Student: The target is a DNA primase/nucleoside triphosphatase C-terminal domain-containing protein from Planctomycetota, possibly just one domain of it. The binder is an 82-residue minibinder.

Target: MMKVKPFKGFVKSCCLVADNARYPAADLYLTYVNWCINRKVTVYDQFWFLEMLEKQGFTYNARPGKSYFEGITVLPTHRVE

Starting binder: GRERRLRRLRAELARAEAAAERKWASFSPRDQRLFDEAMADGTFSGAPVPEWSDELNEAFSEYYRRRRRVGRLKIQIAEALQ

This is the structural model for those sequences.
């Protein structure tokens, strides 16, 4: 039941992958959720999402109250907040 | 083969889900609300929350680790189905 293809679609459509990029983890997940809703695909939870991003090689920088991912950002036209 | 691997992964997933649920059920309703709020604020790991006691942080970190394992197993099952 778990599908990887929509996640790759999200990255391709909404994200910029670059070594010097970074983006707040909560905002990245919200962007993913919004994209899934608009595309009418299943929304997976934040634990799955975190594991998938790390599996793709993006570094998770966990800090109390302010976590972010390194190596990825959201294109300006897709930022929901 | 693939069928044997999927059976193993699904059994592991069921055990991992049960372990996460048992941990969650061990928390008071107050602690559950605190954890839900922390997760909604984008605390995606068991990193310590400075406002929480060491005991509360350790409990949250363990729960988070169990939920992370569930996520990994779901990904592994999806890959095995490809």
């Amino acid at each position: 039941m778990m599908k990887v293809k929509p996640f790759k679609g999200f990255v391709k459509s909404c994200c910029l992958v670059a070594d010097n990029a970074r983006y707040p983890a909560a905002d990245l997940y919200l962007t993913y959720v919004n994209w899934c809703i608009n595309r009418k695909v299943t929304v997976y939870d934040q634990f799955w999402f975190l594991e998938m991003l790390e599996k793709q090689g993006f570094t998770y920088n966990a800090r109390p109250g302010k976590s972010y991912f390194e190596g990825i950002t959201v294109l300006p036209t897709h930022r929901v907040e | 083969g693939r069928e044997r691997r999927l059976r193993r992964l699904r059994a592991e997933l069921a055990r991992a889900e049960a372990a996460a649920e048992r941990k969650w059920a061990s928390f008071s309703p107050r602690d559950q609300r605190l954890f839900d709020e922390a997760m909604a604020d984008g605390t995606f790991s068991g990193a310590p929350v400075p406002e929480w006691s060491d005991e509360l942080n350790e409990a949250f970190s363990e729960y988070y680790r169990r939920r992370r394992r569930v996520g990994r197993l779901k990904i592994q099952i999806a890959e095995a189905l490809q």

What is the site like?

Tutor: The target offers a helical stretch with hydrophobic Phe47, Trp48 and Leu50 and charged Glu51, Glu54 and Lys55. Nearby are Asp45, Ala25, Ala26, the strand residue Tyr60 and the loop from Ala62 to Ser67. All structures and binding effects here are computed, with no experimental test. Each step changes binder residues in the template, the best design so far.

Student: The first step is Phe44→Val/Arg67→Ile/Lys74→Leu. Phe44 lies against target Ala25, Ala26, Tyr29, Gln46, Leu50 and Tyr60. Arg67 pairs with target Asp45 and touches Phe47, while Lys74 grazes Trp48.

Tutor: It is a large predicted loss, with no reliable placement on the target. Valine may be too small to replace the ring, though the changes cannot be separated.

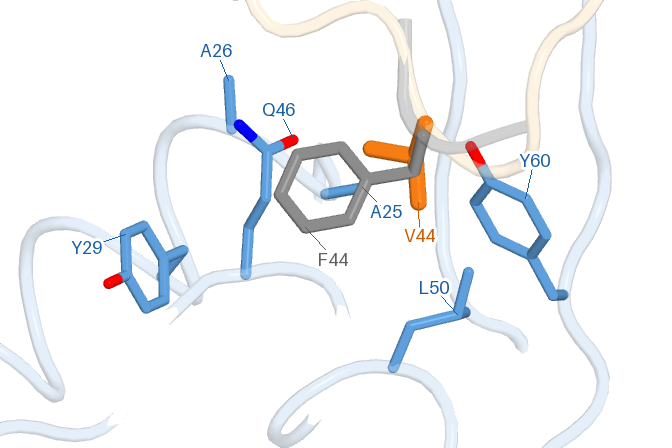
Binder Phe44→Val overlaid on the template pose near Ala25, Leu50 and Tyr60, with the old side chain gray, the new orange and target residues blue. In every panel, a dashed line is a polar contact in that particular model; a bond that most other predictions lack is treated as absent in the text.

Student: What about Ser45→Leu/Trp52→Phe/Gln76→Asp? Loop residue Ser45 touches target Tyr60 and Ala62, with a backbone hydrogen bond to Tyr60. The others make no lasting contact.

Tutor: Predicted affinity rises, and this becomes the template. Leu45 keeps that bond and meets target Ser67. Binder Phe35 gains target Phe47, Met39 gains Gln46, and Thr43 bonds to Gly65, while Phe44 loses several contacts. Leucine may reseat the loop, but its effect is not isolated.

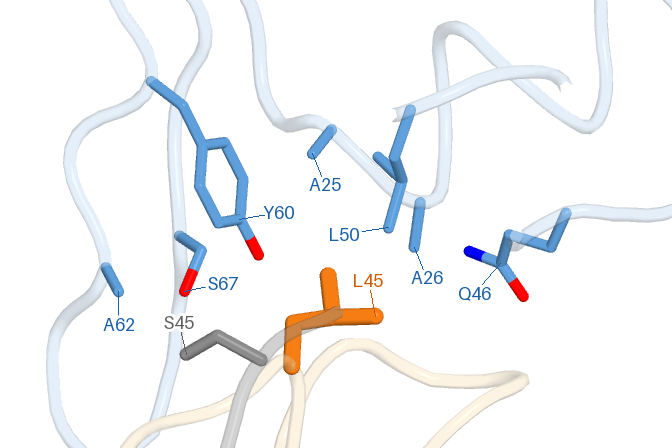
Ser45→Leu near target Tyr60, Ala62 and Ser67.

Student: And Lys74→Ala/Glu79→Pro, in the third helix? Lys74 now touches target Met2, and Glu79 forms a salt bridge with target Lys55.

Tutor: This is a poorer predicted binder. Ala74 still touches Met2, but Pro79 leaves Lys55, which pairs with binder Asp76 instead. Proline may also disturb the helix.

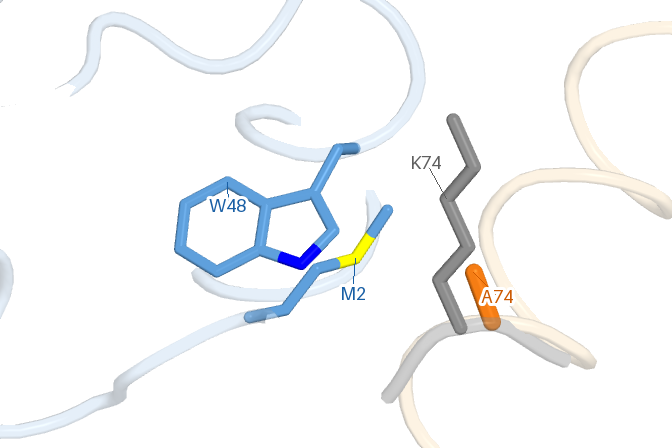
Lys74→Ala near target Met2 and Trp48.

Student: Next is Ala47→Glu/Ala78→Lys/Gln82→Asn. Ala47 nestles against target Ala62, Arg63 and Pro64, Ala78 touches Met2, and Gln82 brushes Val4.

Tutor: Predicted affinity falls sharply. Glu47 retains only Ala62, and binder positions 74 and 78 both lose Met2. Long, charged side chains may fit poorly where the alanines sat.

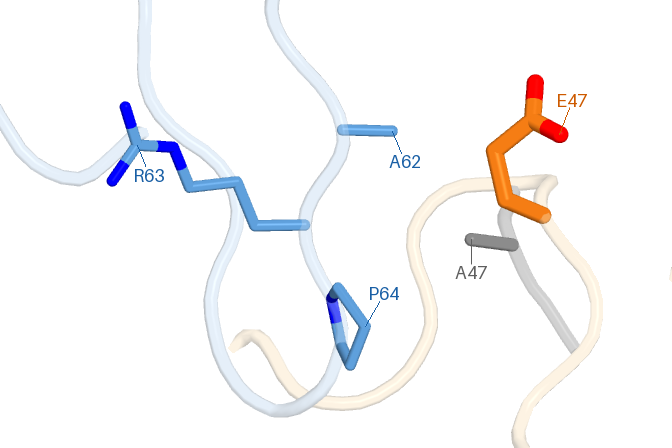
Ala47→Glu near target Ala62, Arg63 and Pro64.

Student: How does Leu45→Val/Arg68→Met fare? Leu45 contacts target Tyr60 and Ser67. Arg68, in the third helix, lies on target Phe47, Leu50 and Glu51 and forms salt bridges with Glu51 and Glu54.

Tutor: It is predicted to impair binding severely, leaving no dependable pose. Methionine cannot pair with those glutamates, a plausible cause, though valine may contribute.

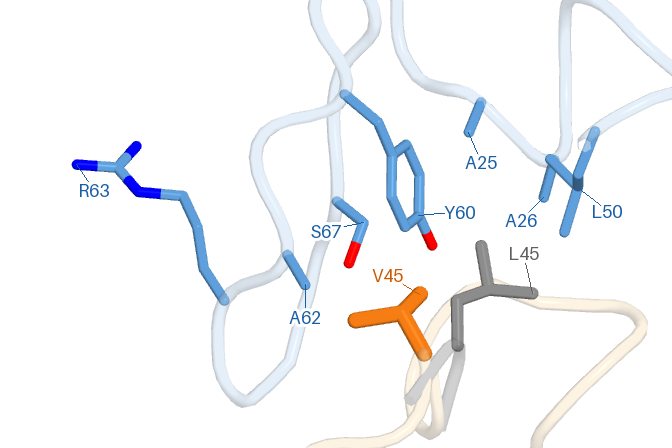
Leu45→Val overlaid on the template pose near target Tyr60 and Ser67.

Student: Then comes Ala40→Ser/Ala47→Pro/Glu79→Lys. Ala40 skims target Ala26, Ala47 meets the Ala62 loop, and Glu79 pairs with Lys55.

Tutor: The predicted loss is large. Pro47 leaves the target, and binder Phe35 and Met39 lose target Phe47. Lys79 puts a positive charge near target Lys55, so repulsion probably adds to the lost packing.

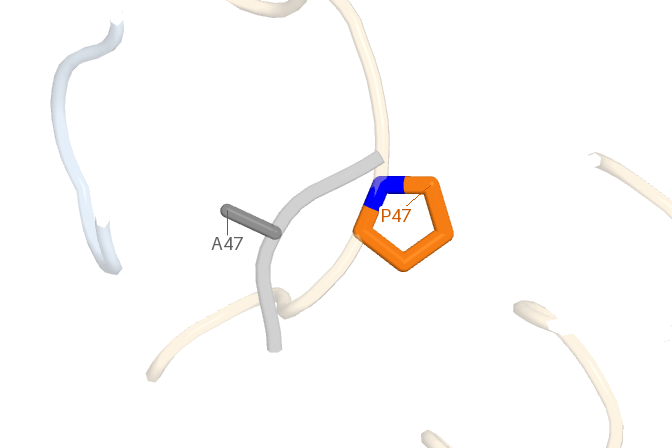
Ala47→Pro, with the old binder laid onto the new pose.

Student: What of Tyr64→Met/Arg72→Lys/Ile75→Ala, all in the third helix? Tyr64 covers target Phe47 and Leu50, Arg72 pairs with Glu51, and Ile75 sits among Trp48, Glu51, Met52 and Lys55.

Tutor: This is a far poorer predicted binder, with no trustworthy pose. Lysine keeps the charge, so losing the ring and the isoleucine's bulk seems the likelier explanation.

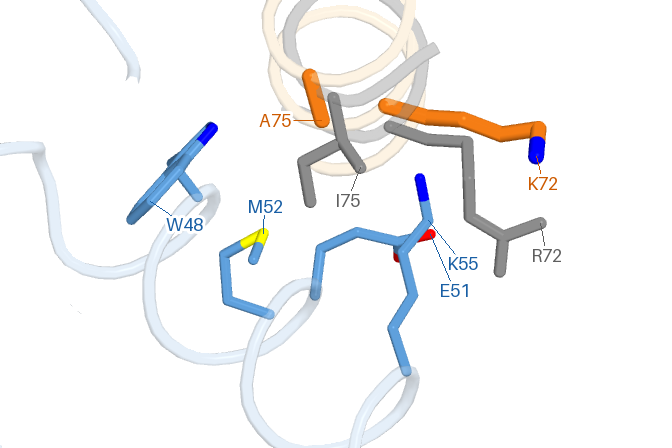
Ile75→Ala/Arg72→Lys near target Trp48, Glu51, Met52 and Lys55.

Student: And Met39→Phe/Gly71→Leu? Met39, in the second helix, touches target Gln46 and Phe47. Gly71, in the third, just reaches Trp48 and Glu51.

Tutor: Predicted affinity drops steeply, and the binder's position becomes uncertain. Either bulkier residue could crowd the target helix.

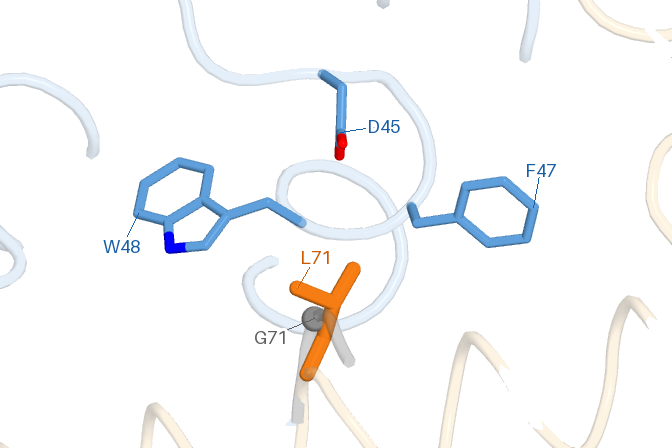
Gly71→Leu near target Asp45, Phe47 and Trp48.

Student: Next, Pro50→Trp/Arg68→Leu. Loop residue Pro50 rests on target Pro64, and Arg68 bridges Glu51 and Glu54.

Tutor: A large predicted loss follows, without a settled pose. Both hydrophobic replacements of Arg68 fare badly, suggesting its charge matters, although each comes with another change.

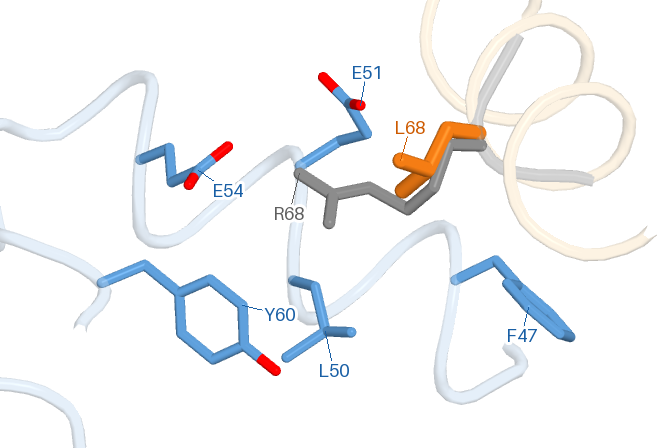
Arg68→Leu overlaid on the template pose near target Phe47, Glu51 and Glu54.

Student: What about Thr43→Ser/Arg67→Met? Thr43 has a backbone hydrogen bond to target Gly65. Arg67 pairs with target Asp45 and leans on Phe47.

Tutor: The pair is predicted to improve binding and becomes the template. Ser43 only grazes Gly65, and Met67 keeps Phe47 without the salt bridge. Methionine's flexible, nonpolar chain may suit that ring, but the contacts do not explain the gain, and either change could be responsible.

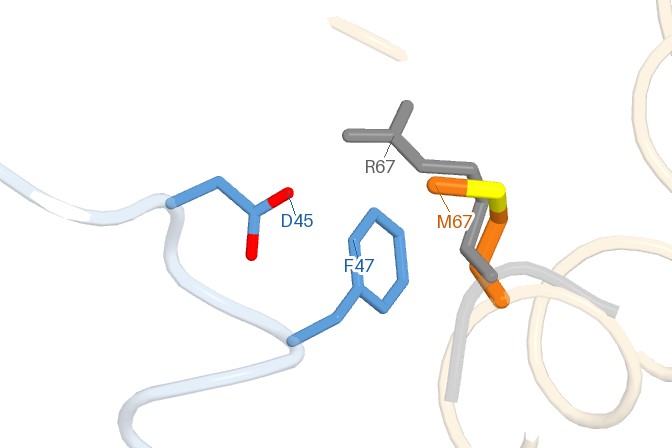
Arg67→Met near target Asp45 and Phe47.

Student: And Ala59→Lys/Gly71→Ala? Ala59, in the third helix, has no persistent target contact, and Gly71 lightly touches target Trp48 and Glu51.

Tutor: Predicted affinity falls. Lys59 stays clear of the target. Ala71 reaches target Phe47, but binder Ala47 loses Pro64. As with leucine, added bulk at 71 may disturb the fit.

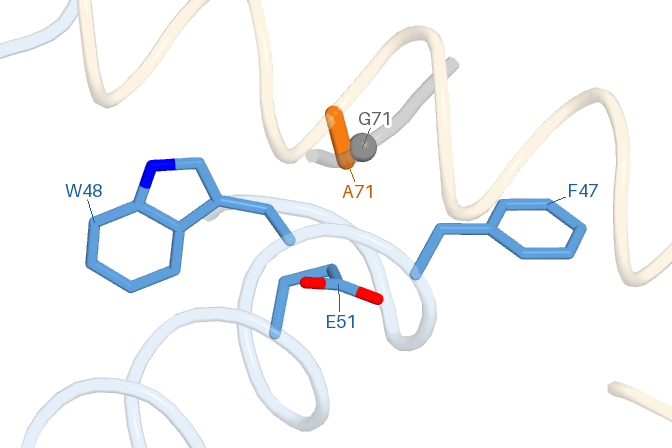
Gly71→Ala near target Phe47, Trp48 and Glu51.

Student: How about Leu45→Phe/Leu81→Tyr? Leu45 now touches target Ala25, Ala26 and Ser67 and still bonds to Tyr60. Leu81, near the binder's end, touches target Met1.

Tutor: That gives a predicted loss. Phe45 trades Ser67 for Gln46 and Leu50, while Tyr81 stays on Met1. The contacts offer no clear cause.

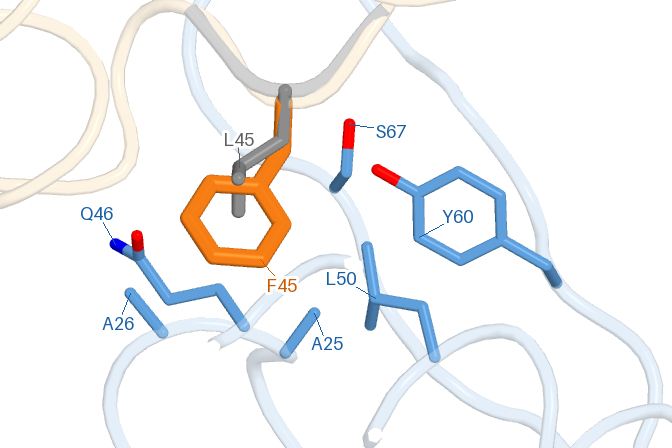
Leu45→Phe near target Ala25, Ala26, Gln46 and Leu50.

Student: Then Leu45→Ile/Lys74→Gln/Leu81→Trp? Leu45 sits by target Ala25, Ala26 and Ser67, Lys74 on Met2, and Leu81 on Met1.

Tutor: Binding is predicted to be much weaker. Both methionine contacts survive, but Ile45 only rests against Tyr60, losing the backbone bond and leucine's packing partners. Branching next to the backbone, which valine shares, may suit this loop poorly.

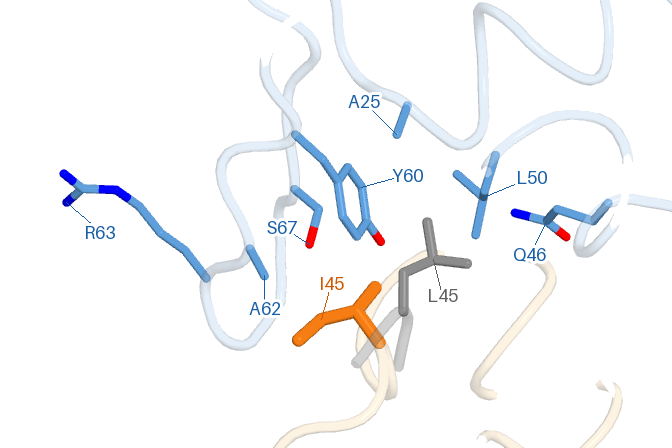
Leu45→Ile near target Ala25, Tyr60 and Ser67.

Student: What happens with Ser43→Ala/Tyr64→Phe/Met67→Asp? Ser43 brushes target Gly65, Tyr64 covers Phe47 and Leu50, and Met67 also touches Phe47.

Tutor: The result is a large predicted loss and no credible pose. Aspartate is the most drastic change, removing nonpolar surface and probably bringing negative charge near target Asp45.

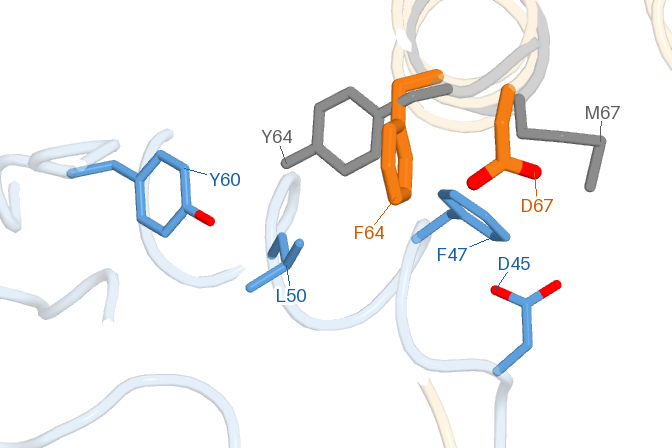
Tyr64→Phe/Met67→Asp overlaid on the template pose near target Asp45, Phe47 and Leu50.

Student: And Leu45→Phe/Met67→Asp, where leucine touches target Ala25, Ala26 and Ser67, and methionine touches Phe47?

Tutor: Predicted affinity plunges, with no reliable placement. Phe45 retains a pose when paired with Tyr81, so suspicion falls on Asp67.

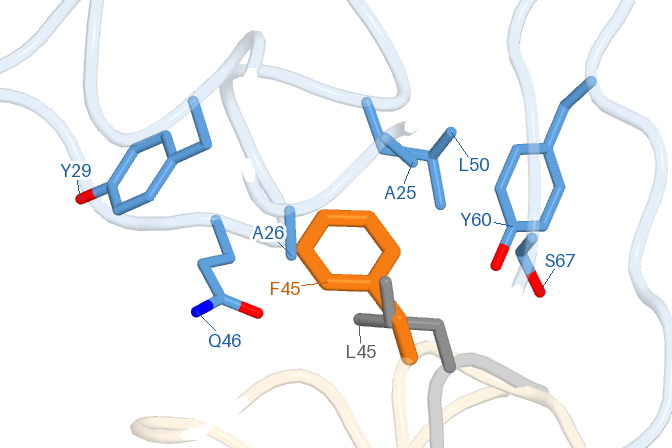
Leu45→Phe near target Ala25, Ala26, Tyr29 and Tyr60.

Student: Next is Gly42→Tyr/Met67→Asp. Loop residue Gly42 skims target Ala26, Gly65, Lys66 and Ser67, while Met67 lies on Phe47.

Tutor: This too is a far poorer predicted binder, lacking a dependable pose. Tyrosine might crowd the target loop, but Asp67 accompanies the same result in other combinations, so Tyr42 cannot be judged separately.

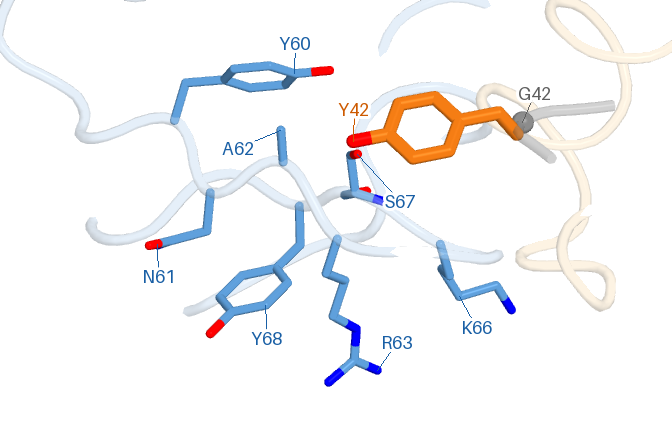
Gly42→Tyr overlaid on the template pose near target Tyr60, Lys66 and Ser67.

Student: What about Leu45→Glu/Lys74→Glu? Leu45 contacts target Ala25, Ala26, Tyr60 and Ser67, and Lys74 touches Met2.

Tutor: It is predicted to impair binding greatly. Glu45 hydrogen-bonds to the backbone of target Ala26, and Glu74 pairs with target Lys3. However, the binder shifts, with Tyr64 losing target Leu50 and Leu81 losing Met1. The new polar contacts apparently cannot repay the lost packing.

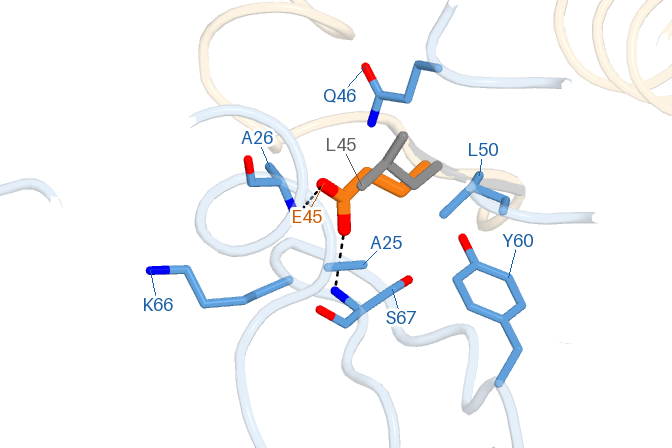
Leu45→Glu near target Ala25, Ala26, Tyr60 and Ser67.

Student: Which design is best overall?

Tutor: The template carrying Ser45→Leu/Trp52→Phe/Gln76→Asp and Thr43→Ser/Arg67→Met. It is a far better predicted binder than the start, with a confidently modelled interface.

Final binder: GRERRLRRLRAELARAEAAAERKWASFSPRDQRLFDEAMADGSFLGAPVPEFSDELNEAFSEYYRRMRRVGRLKIDIAEALQ

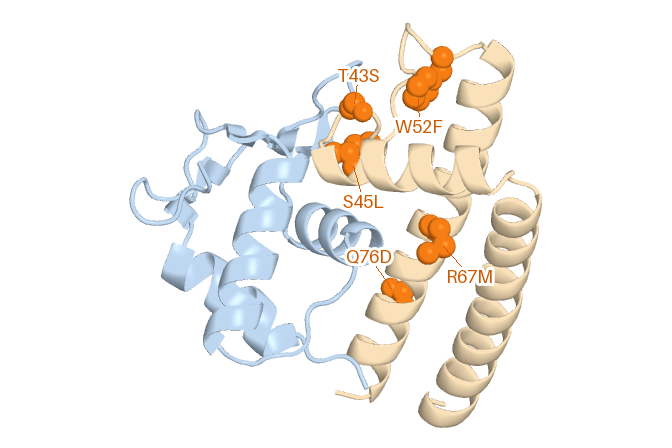
The final complex, with the target pale blue, the binder pale orange and side chains that differ from the start as orange spheres.

Student: So what does this target want from a binder?

Tutor: The predictions favor hydrophobic cover for target Phe47, supplied by binder Phe35, Met39, Tyr64 and Met67, with Ile75 against target Trp48 and Met52. They favor complementary charges alongside: binder Arg68 and Arg72 facing the target's Glu51 and Glu54 patch, and Glu79 facing Lys55. In the binder loop, they favor leucine at 45, its backbone bonded to target Tyr60, and small Ala47 with Pro50 against the target's Pro64 region. Binder Lys74, Ala78 and Leu81 cover target Met1 and Met2.

Because the changes come in groups, individual preferences remain inferences. The predictions argue most consistently against aspartate at binder position 67. They also disfavor hydrophobic replacements for Arg68, bulk at 71, proline or lysine at 79, glutamate or proline at 47, and valine, isoleucine, phenylalanine or glutamate at 45.